Side-chain replacements in a minibinder against a Zymomonas protein

The target was Constituent protein from Zymomonas.

Target sequence: MGLFIDAQNFDSLTHYDGLLKAVALWLEREDLGDEIPYFIQLAEARFRRLLVNPELEIEIPLPVAGVINLPDDFASVRLLSVSDFSGKQSILQVSPENFQQYKANGNHKPIFAIIAGQLWISPLSTTETQIALTYLASLPSLSLERQSNWLLTAHPDIYLFGSLLQAEFFGWNDSRLPVIKAALDEALDELNTAGLRKRYGAGPLIAPTPVSEAVRGAYRW

Starting binder sequence: SRREREELRLFRKAIREMKAANRDYKRVFYESGDPEEIERAGEELGRRVMRAMRKYFRELAAL

Predicted starting complex, target first:
Amino acid sequence: MGLFIDAQNFDSLTHYDGLLKAVALWLEREDLGDEIPYFIQLAEARFRRLLVNPELEIEIPLPVAGVINLPDDFASVRLLSVSDFSGKQSILQVSPENFQQYKANGNHKPIFAIIAGQLWISPLSTTETQIALTYLASLPSLSLERQSNWLLTAHPDIYLFGSLLQAEFFGWNDSRLPVIKAALDEALDELNTAGLRKRYGAGPLIAPTPVSEAVRGAYRW
Amino acid sequence: SRREREELRLFRKAIREMKAANRDYKRVFYESGDPEEIERAGEELGRRVMRAMRKYFRELAAL
């Protein structure tokens, strides 16, 4: 039996569908409606160049396999761990050259390497152990399949205003753009301040002026 | 022109309302440990932002 889809349901602004609707409303341009996903993608490309945030560590489970594709948002490995009843232990990273040599010798401690964009593990237990990858991620792209990421969840205003600023490249020349840019610059400054408070607690803040100024300057178009 | 200044004033008013809504949301996001409270706050943020936008367009049409 089909369910009625309530057309009055409003998606949260912390979700991609809600972001699309908000951008469309503010844009007021039907001829640009199909371009909104590109505005978001262009904004994301700019965010990736300008945000330096080590809090993007992600831990995921991996299948028990000797060669594993890295996640789409993978930037660098932090650690690879094995969990069992006795606890969680990290696996030693080695160079690709040493990995091949250790594997060829056949009797070695657990190791991994990153080779040709893949994670290689040897030797590999096929028992009930759990393998987990902790890695530093780039900002993952939003889409119909990925409705949220950490930036949209924490700072939906950055996404909204950043996406609207991209409309200028598609012919949206609006006197409101300087107001939107000022709002975005303020939101980015708030993000950098909030990240520092999380990292260093509630005590005196380390002055992050060089990082904050670089982020603000990079948004000057 | 006078009309253009009034239009921009209405837009700035809408932006201030959106900033207040975002500030309230960020407070909940950073201070709450309850995922359900954060989800409710996200939904309320969306309602407040869309209300501010609709209000802006109503006022703009009345100029």

All structures and outcomes described here were computed from models of the binding interface, and none was measured.

The first design changed the binder's isoleucine 15 to aspartate, and the predicted effect was unfavorable for binding. Ile15, on the binder's first helix, had rested against the target's Phe161, whereas the aspartate design could not be placed reliably on the target. A carboxylate is costly to strip of water and gains little from an aromatic ring, which likely explained the loss. The starting design remained the incumbent, the best so far and the basis for the next replacement.

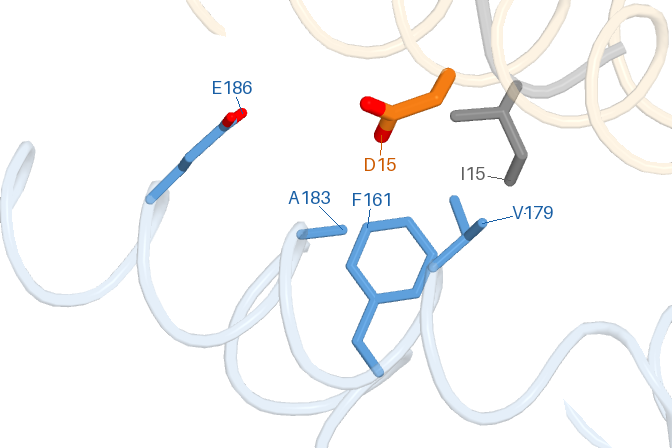
Isoleucine 15 to aspartate near target Phe161, Val179, Ala183 and Glu186, with the old side chain gray, the new one orange and target residues blue. Each close-up shows one of several predicted models, with close polar atoms joined by dashes; only those that persist from model to model count as bonds in the text.

Changing leucine 45 to alanine probably left the binder holding the target less tightly, according to the prediction. Leu45, on the binder's second helix, had leaned on the target's Pro156, and no dependable binding arrangement emerged without it. Alanine's lone methyl group was presumably too short to maintain that nonpolar contact. The incumbent kept its leucine.

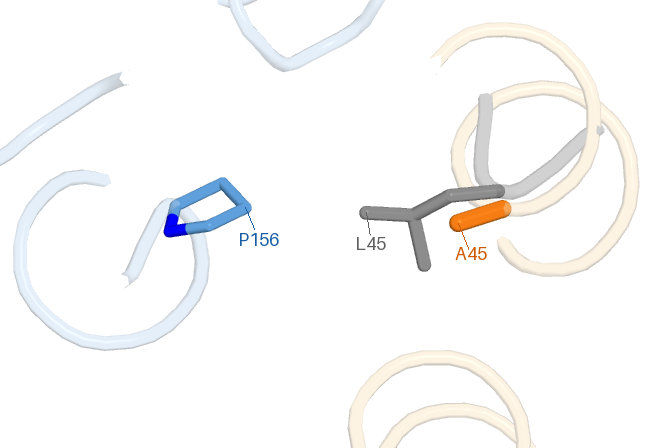
Leucine 45 to alanine beside target Pro156, with the variant overlaid on the earlier design's pose.

The computed verdict on lysine 19 to phenylalanine, asparagine 22 to glycine and glutamate 43 to aspartate, made together, was reduced binding. On the binder's first helix, Lys19 had touched target Ala183 and formed a salt bridge with target Glu186, while Asn22 lay against target Asp157. On its second helix, Glu43 had only grazed target Ser12. The new complex was too uncertain to interpret. Losing a charge pair or putting flexible glycine in a helix could each have hurt, but no single replacement could be blamed, and none was kept.

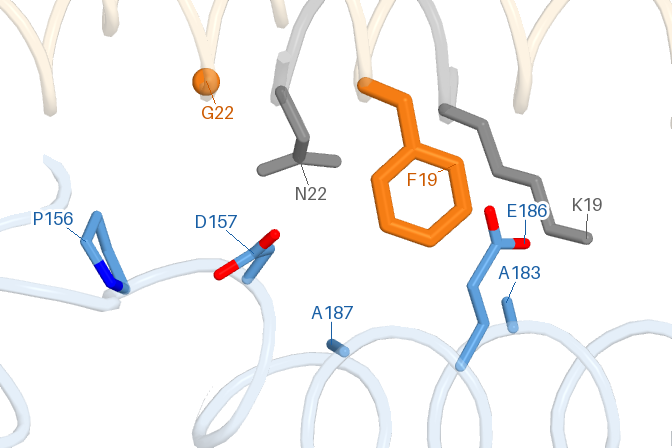
Lysine 19 to phenylalanine and asparagine 22 to glycine, near target Asp157, Ala183 and Glu186.

Next came leucine 45 to aspartate, and the predicted call was weaker binding. The leucine's contact with target Pro156 again gave way to a model with no trustworthy placement. Aspartate is branched like leucine but shorter and charged, so this result and the alanine one together suggested a need for nonpolar bulk here. The incumbent stood.

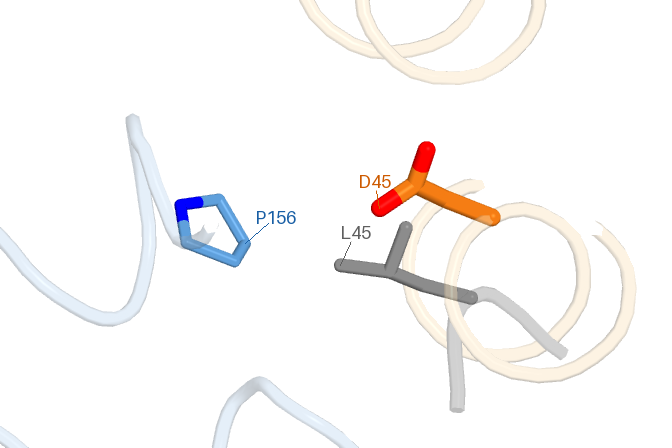
Leucine 45 to aspartate beside target Pro156.

Introduced into the binder, methionine 50 to leucine gave an improved predicted affinity. From the binder's second helix, Met50 had pressed against target Phe10 and Leu25. The leucine only brushed target Ile5 and Leu25, and the binder's Lys19 lost its contact with target Ala183, so the contacts did not explain the gain. Leucine has less flexibility to give up on binding than methionine, which may have helped. This design became the incumbent.

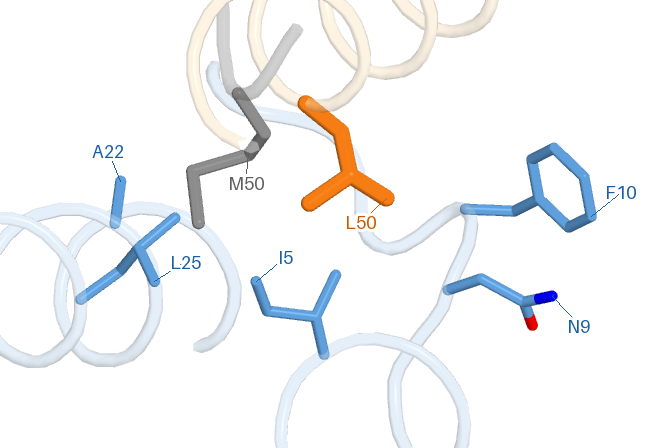
Methionine 50 to leucine among target Ile5, Phe10, Ala22 and Leu25.

For glycine 46 to leucine, the predicted effect was strongly favorable for binding. The glycine, on the binder's second helix, had scarcely reached target Asp11, while the leucine nestled among target Asp11, Ser12, Leu13 and Gly18. It apparently filled space that glycine had left empty, shielding more surface from water. Elsewhere on the binder, Lys19 gained contact with target Phe161, and Asn22 gained hydrogen bonds to the backbone and side chain of target Asp157. Binder Met18 lost contact with target Trp26, and binder Tyr30 lost its hydrogen bond to target His155. The new incumbent carried both Leu46 and Leu50.

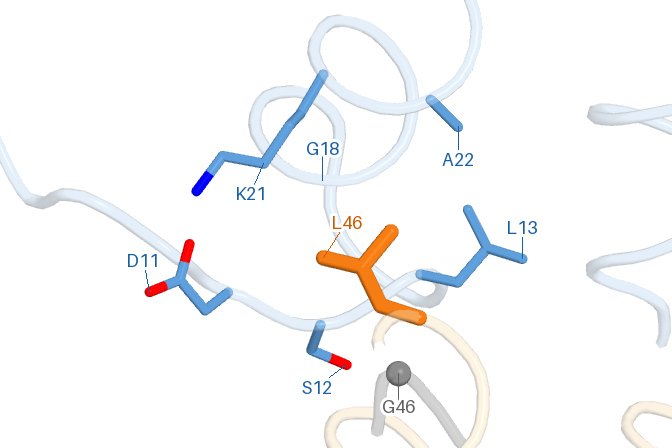
Glycine 46 to leucine among target Asp11, Ser12, Leu13 and Gly18.

As modelled, glycine 42 to isoleucine probably left the binder holding the target far less tightly. Gly42, on the binder's second helix, had used its backbone to hydrogen bond with target Ser12 and with the backbone of target Leu13. The isoleucine design found no convincing fit. Such bonds require the chains to approach closely, and a bulky branched side chain plausibly held them apart. Unlike position 46, this glycine seemed to have no room to spare, and the incumbent retained it.

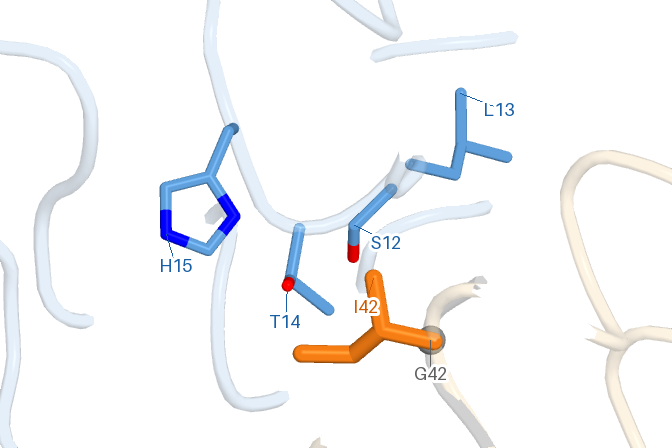
Glycine 42 to isoleucine near target Ser12, Leu13, Thr14 and His15, with the variant overlaid on the earlier design's pose.

The computed verdict on glutamate 43 to histidine was essentially unchanged binding. The glutamate had rested on target Ser12, and the histidine also reached target Phe10 and Asp11, hydrogen bonding to the latter's backbone. Binder Tyr30 regained its hydrogen bond and packing with target His155, but binder Asn22 and Lys26 lost hydrogen bonds to target Asp157 and His155, respectively. The gains and losses may have cancelled, and the replacement was not adopted.

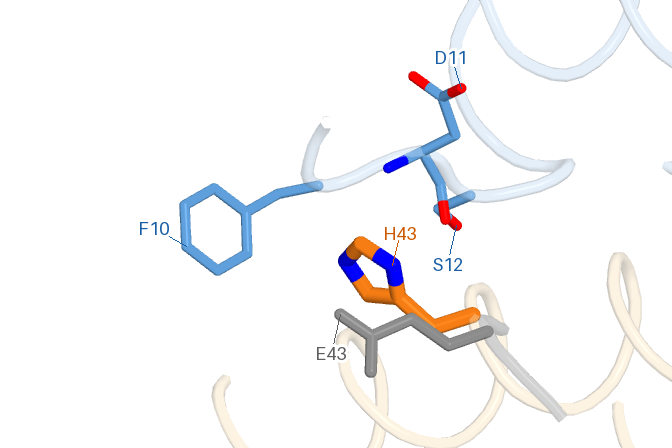
Glutamate 43 to histidine beside target Phe10, Asp11 and Ser12.

Another design combined isoleucine 15 to tyrosine, leucine 45 to tyrosine and leucine 50 to valine, and the predicted call was greatly reduced binding. In the incumbent, Ile15 met target Phe161 and Val179, Leu45 met target Leu13 and Pro156, and Leu50 had settled against target Lys21, Ala22 and Leu25. The altered binder could not be positioned with any certainty. The large tyrosines may have crowded their nonpolar sites while the shorter valine fell short of its partners, though these effects could not be separated. All three replacements were discarded.

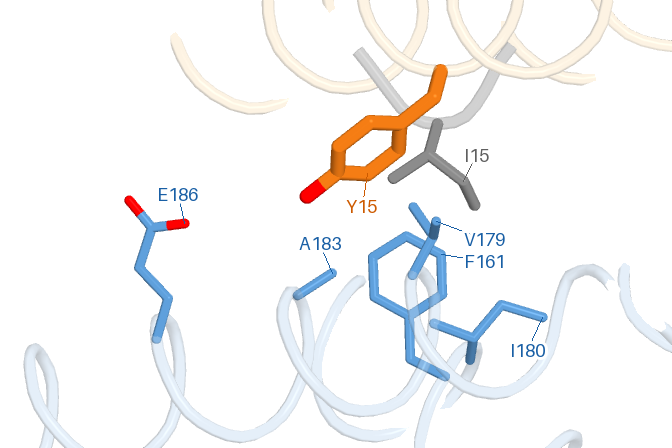
Isoleucine 15 to tyrosine near target Phe161, Val179, Ile180 and Ala183.

Introduced together, proline 35 to aspartate, tyrosine 56 to phenylalanine and phenylalanine 57 to histidine gave an improved predicted affinity. All lay on the binder's second helix. Where Phe57 had lain against target Trp26 and Glu28, His57 hydrogen bonded to target Glu28 and to the backbone of target Leu25 and Trp26. Binder Phe56 stayed against target Trp26 and packed against target Arg176 in place of the tyrosine's hydrogen bond. Binder Asp35 skimmed target Thr209, whereas the proline had no consistent partner.

Binder Tyr30 also recovered its hydrogen bond and packing with target His155, while binder Asn22 and Lys26 lost hydrogen bonds to target Asp157 and His155, respectively. A polar ring beside an acid and backbone groups was an appealing explanation for the gain, but the histidine was never tested alone. All three replacements entered the incumbent.

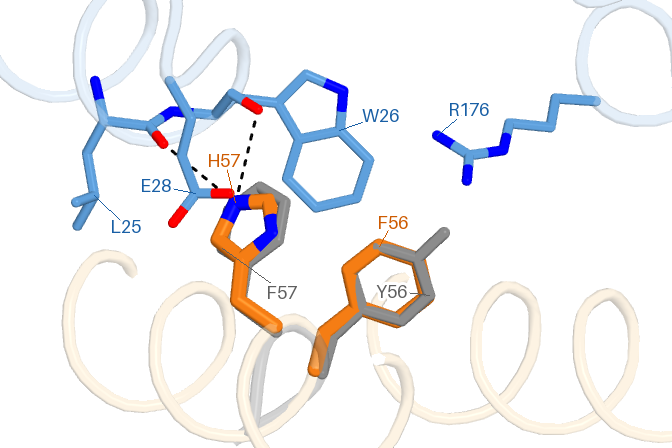
Phenylalanine 57 to histidine and tyrosine 56 to phenylalanine, with target Leu25, Trp26, Glu28 and Arg176.

For phenylalanine 11 to alanine, glycine 42 to threonine and leucine 46 to isoleucine, the combined predicted effect was strongly unfavorable for binding. Phe11, on the binder's first helix, had sat among target Trp26, Arg176, Val179 and Ile180, while binder Gly42 and Leu46 held the target's loop around Ser12 and Leu13. No reliable complex emerged. Alanine removed a well-surrounded ring, threonine may have obstructed the close backbone approach, and isoleucine moved the branch point of a side chain that already fitted. Their shares in the loss were unknown, and the incumbent stood.

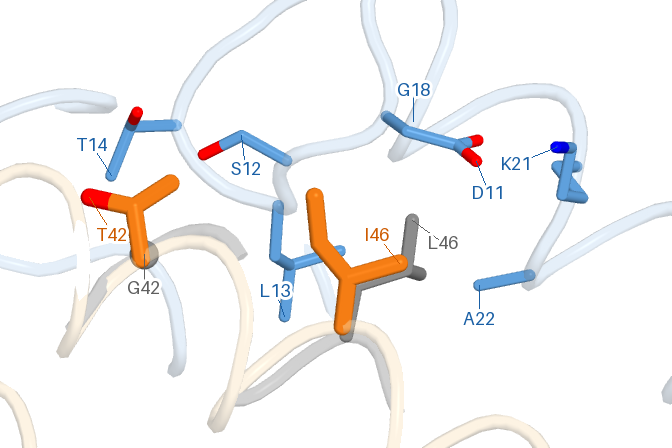
Leucine 46 to isoleucine and glycine 42 to threonine near target Asp11, Ser12, Leu13 and Gly18, overlaid on the earlier design's pose.

Leucine 8 to methionine, leucine 50 to tyrosine and methionine 53 to isoleucine probably left the binder holding the target about as tightly, by prediction. On the binder's first helix, Met8 rested on target Ser175, where leucine had only grazed target Ser175 and Val179. On its second helix, Tyr50 kept target Lys21 and Leu25 but lost Ala22, and Ile53 kept target Leu25 and Trp26 but lost Ala22 and Leu164. These sites seemed to tolerate other largely nonpolar residues, although opposing effects could have been hidden. None of the replacements was carried forward.

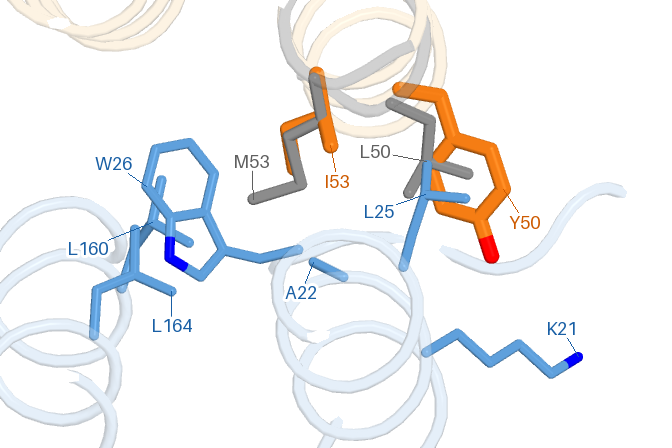
Methionine 53 to isoleucine and leucine 50 to tyrosine, with target Lys21, Ala22, Leu25, Trp26 and Leu164.

The computed verdict on phenylalanine 29 to tyrosine was reduced binding. Phe29, late in the binder's first helix, had contacted target Thr153, Ala154 and Pro208, and the tyrosine no longer met the proline. Its added hydroxyl showed no hydrogen bond to the target and may have shifted the ring or been costly to bury. The incumbent kept phenylalanine.

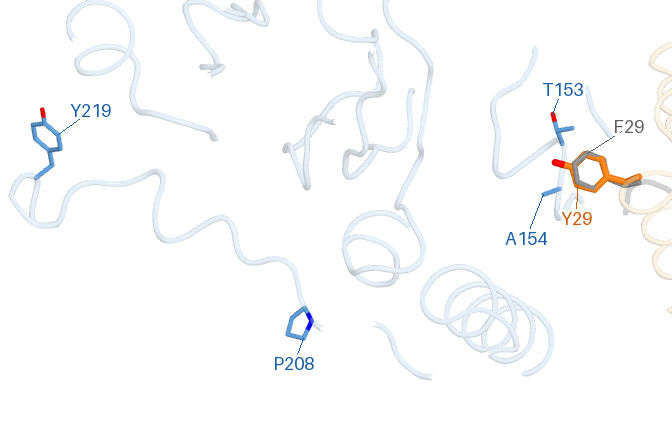
Phenylalanine 29 to tyrosine among target Thr153, Ala154, Pro208 and Tyr219.

Then came glutamate 39 to asparagine, glutamate 43 to lysine and histidine 57 to arginine, and the predicted call was no appreciable change in binding. Along the binder's second helix, Asn39 gave up faint contacts with target Ser12, Thr14 and His15, and Lys43 still lay on target Ser12 despite the reversed charge. Binder Arg57 exchanged the histidine's hydrogen bonds for a salt bridge with target Glu28 and contact with target Leu25. One polar interaction may have substituted for another. The incumbent was retained.

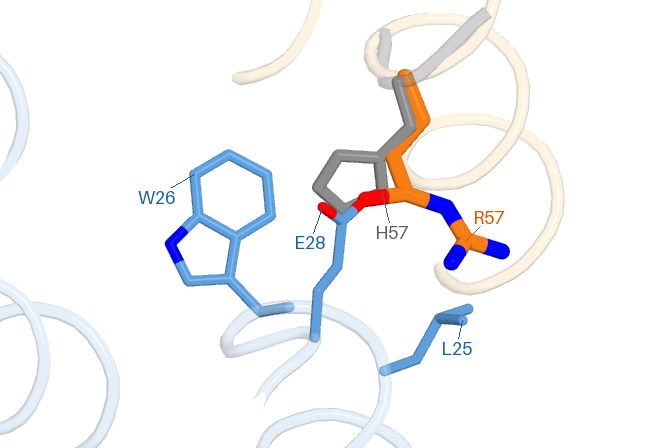
Histidine 57 to arginine beside target Leu25, Trp26 and Glu28.

Introduced into the binder's first helix, arginine 12 to phenylalanine gave a compromised predicted affinity. Both side chains lay against target Val179, so the contacts offered no explanation. The position may have been partly exposed to water, which would suit arginine's charged tip better than a phenyl ring. The replacement was dropped.

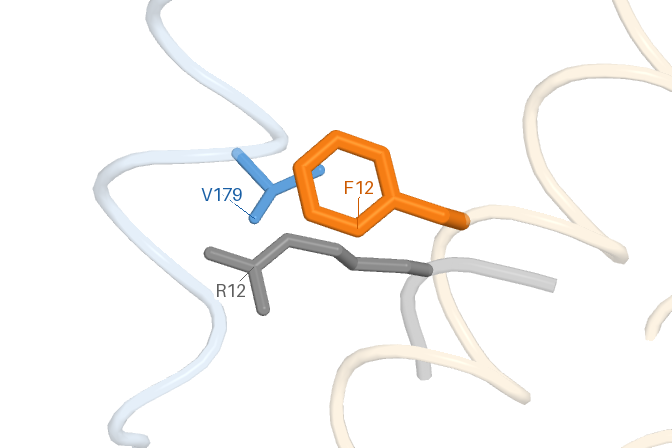
Arginine 12 to phenylalanine beside target Val179.

The best design overall carried proline 35 to aspartate, glycine 46 to leucine, methionine 50 to leucine, tyrosine 56 to phenylalanine and phenylalanine 57 to histidine. It was predicted to bind far better than the starting design, and its interface was modelled with confidence.

Final binder sequence: SRREREELRLFRKAIREMKAANRDYKRVFYESGDDEEIERAGEELLRRVLRAMRKFHRELAAL

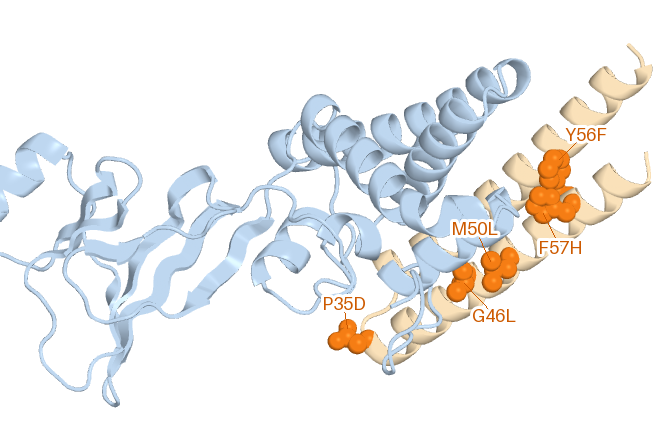
The whole final complex, with the target pale blue, the binder pale orange and side chains that differ from the start as orange spheres.

Against this target, the predictions favored a nonpolar face spanning both binder helices. Binder Phe11, Ile15, Met18, Met53 and Phe56 covered the region around target Trp26 and Phe161, while binder Leu45 met target Leu13 and Pro156. Leucine at binder position 46 brought the largest predicted gain, and leucine was preferred to methionine at 50. Glycine was favored at 42, where the binder's backbone bonded directly to the target's loop.

Around that face, the favored design supplied polar partners: Lys19 for target Glu186, Asn22 for target Asp157, Lys26 for target Asp157 and Glu190, and Tyr30 for target His155. Histidine or arginine at binder position 57 appeared to suit target Glu28, though each was tested only in combination, and position 43 seemed tolerant. The predictions argued against aspartate at binder positions 15 or 45, alanine at 45, a branched side chain at 42, tyrosine at 29 and phenylalanine at 12.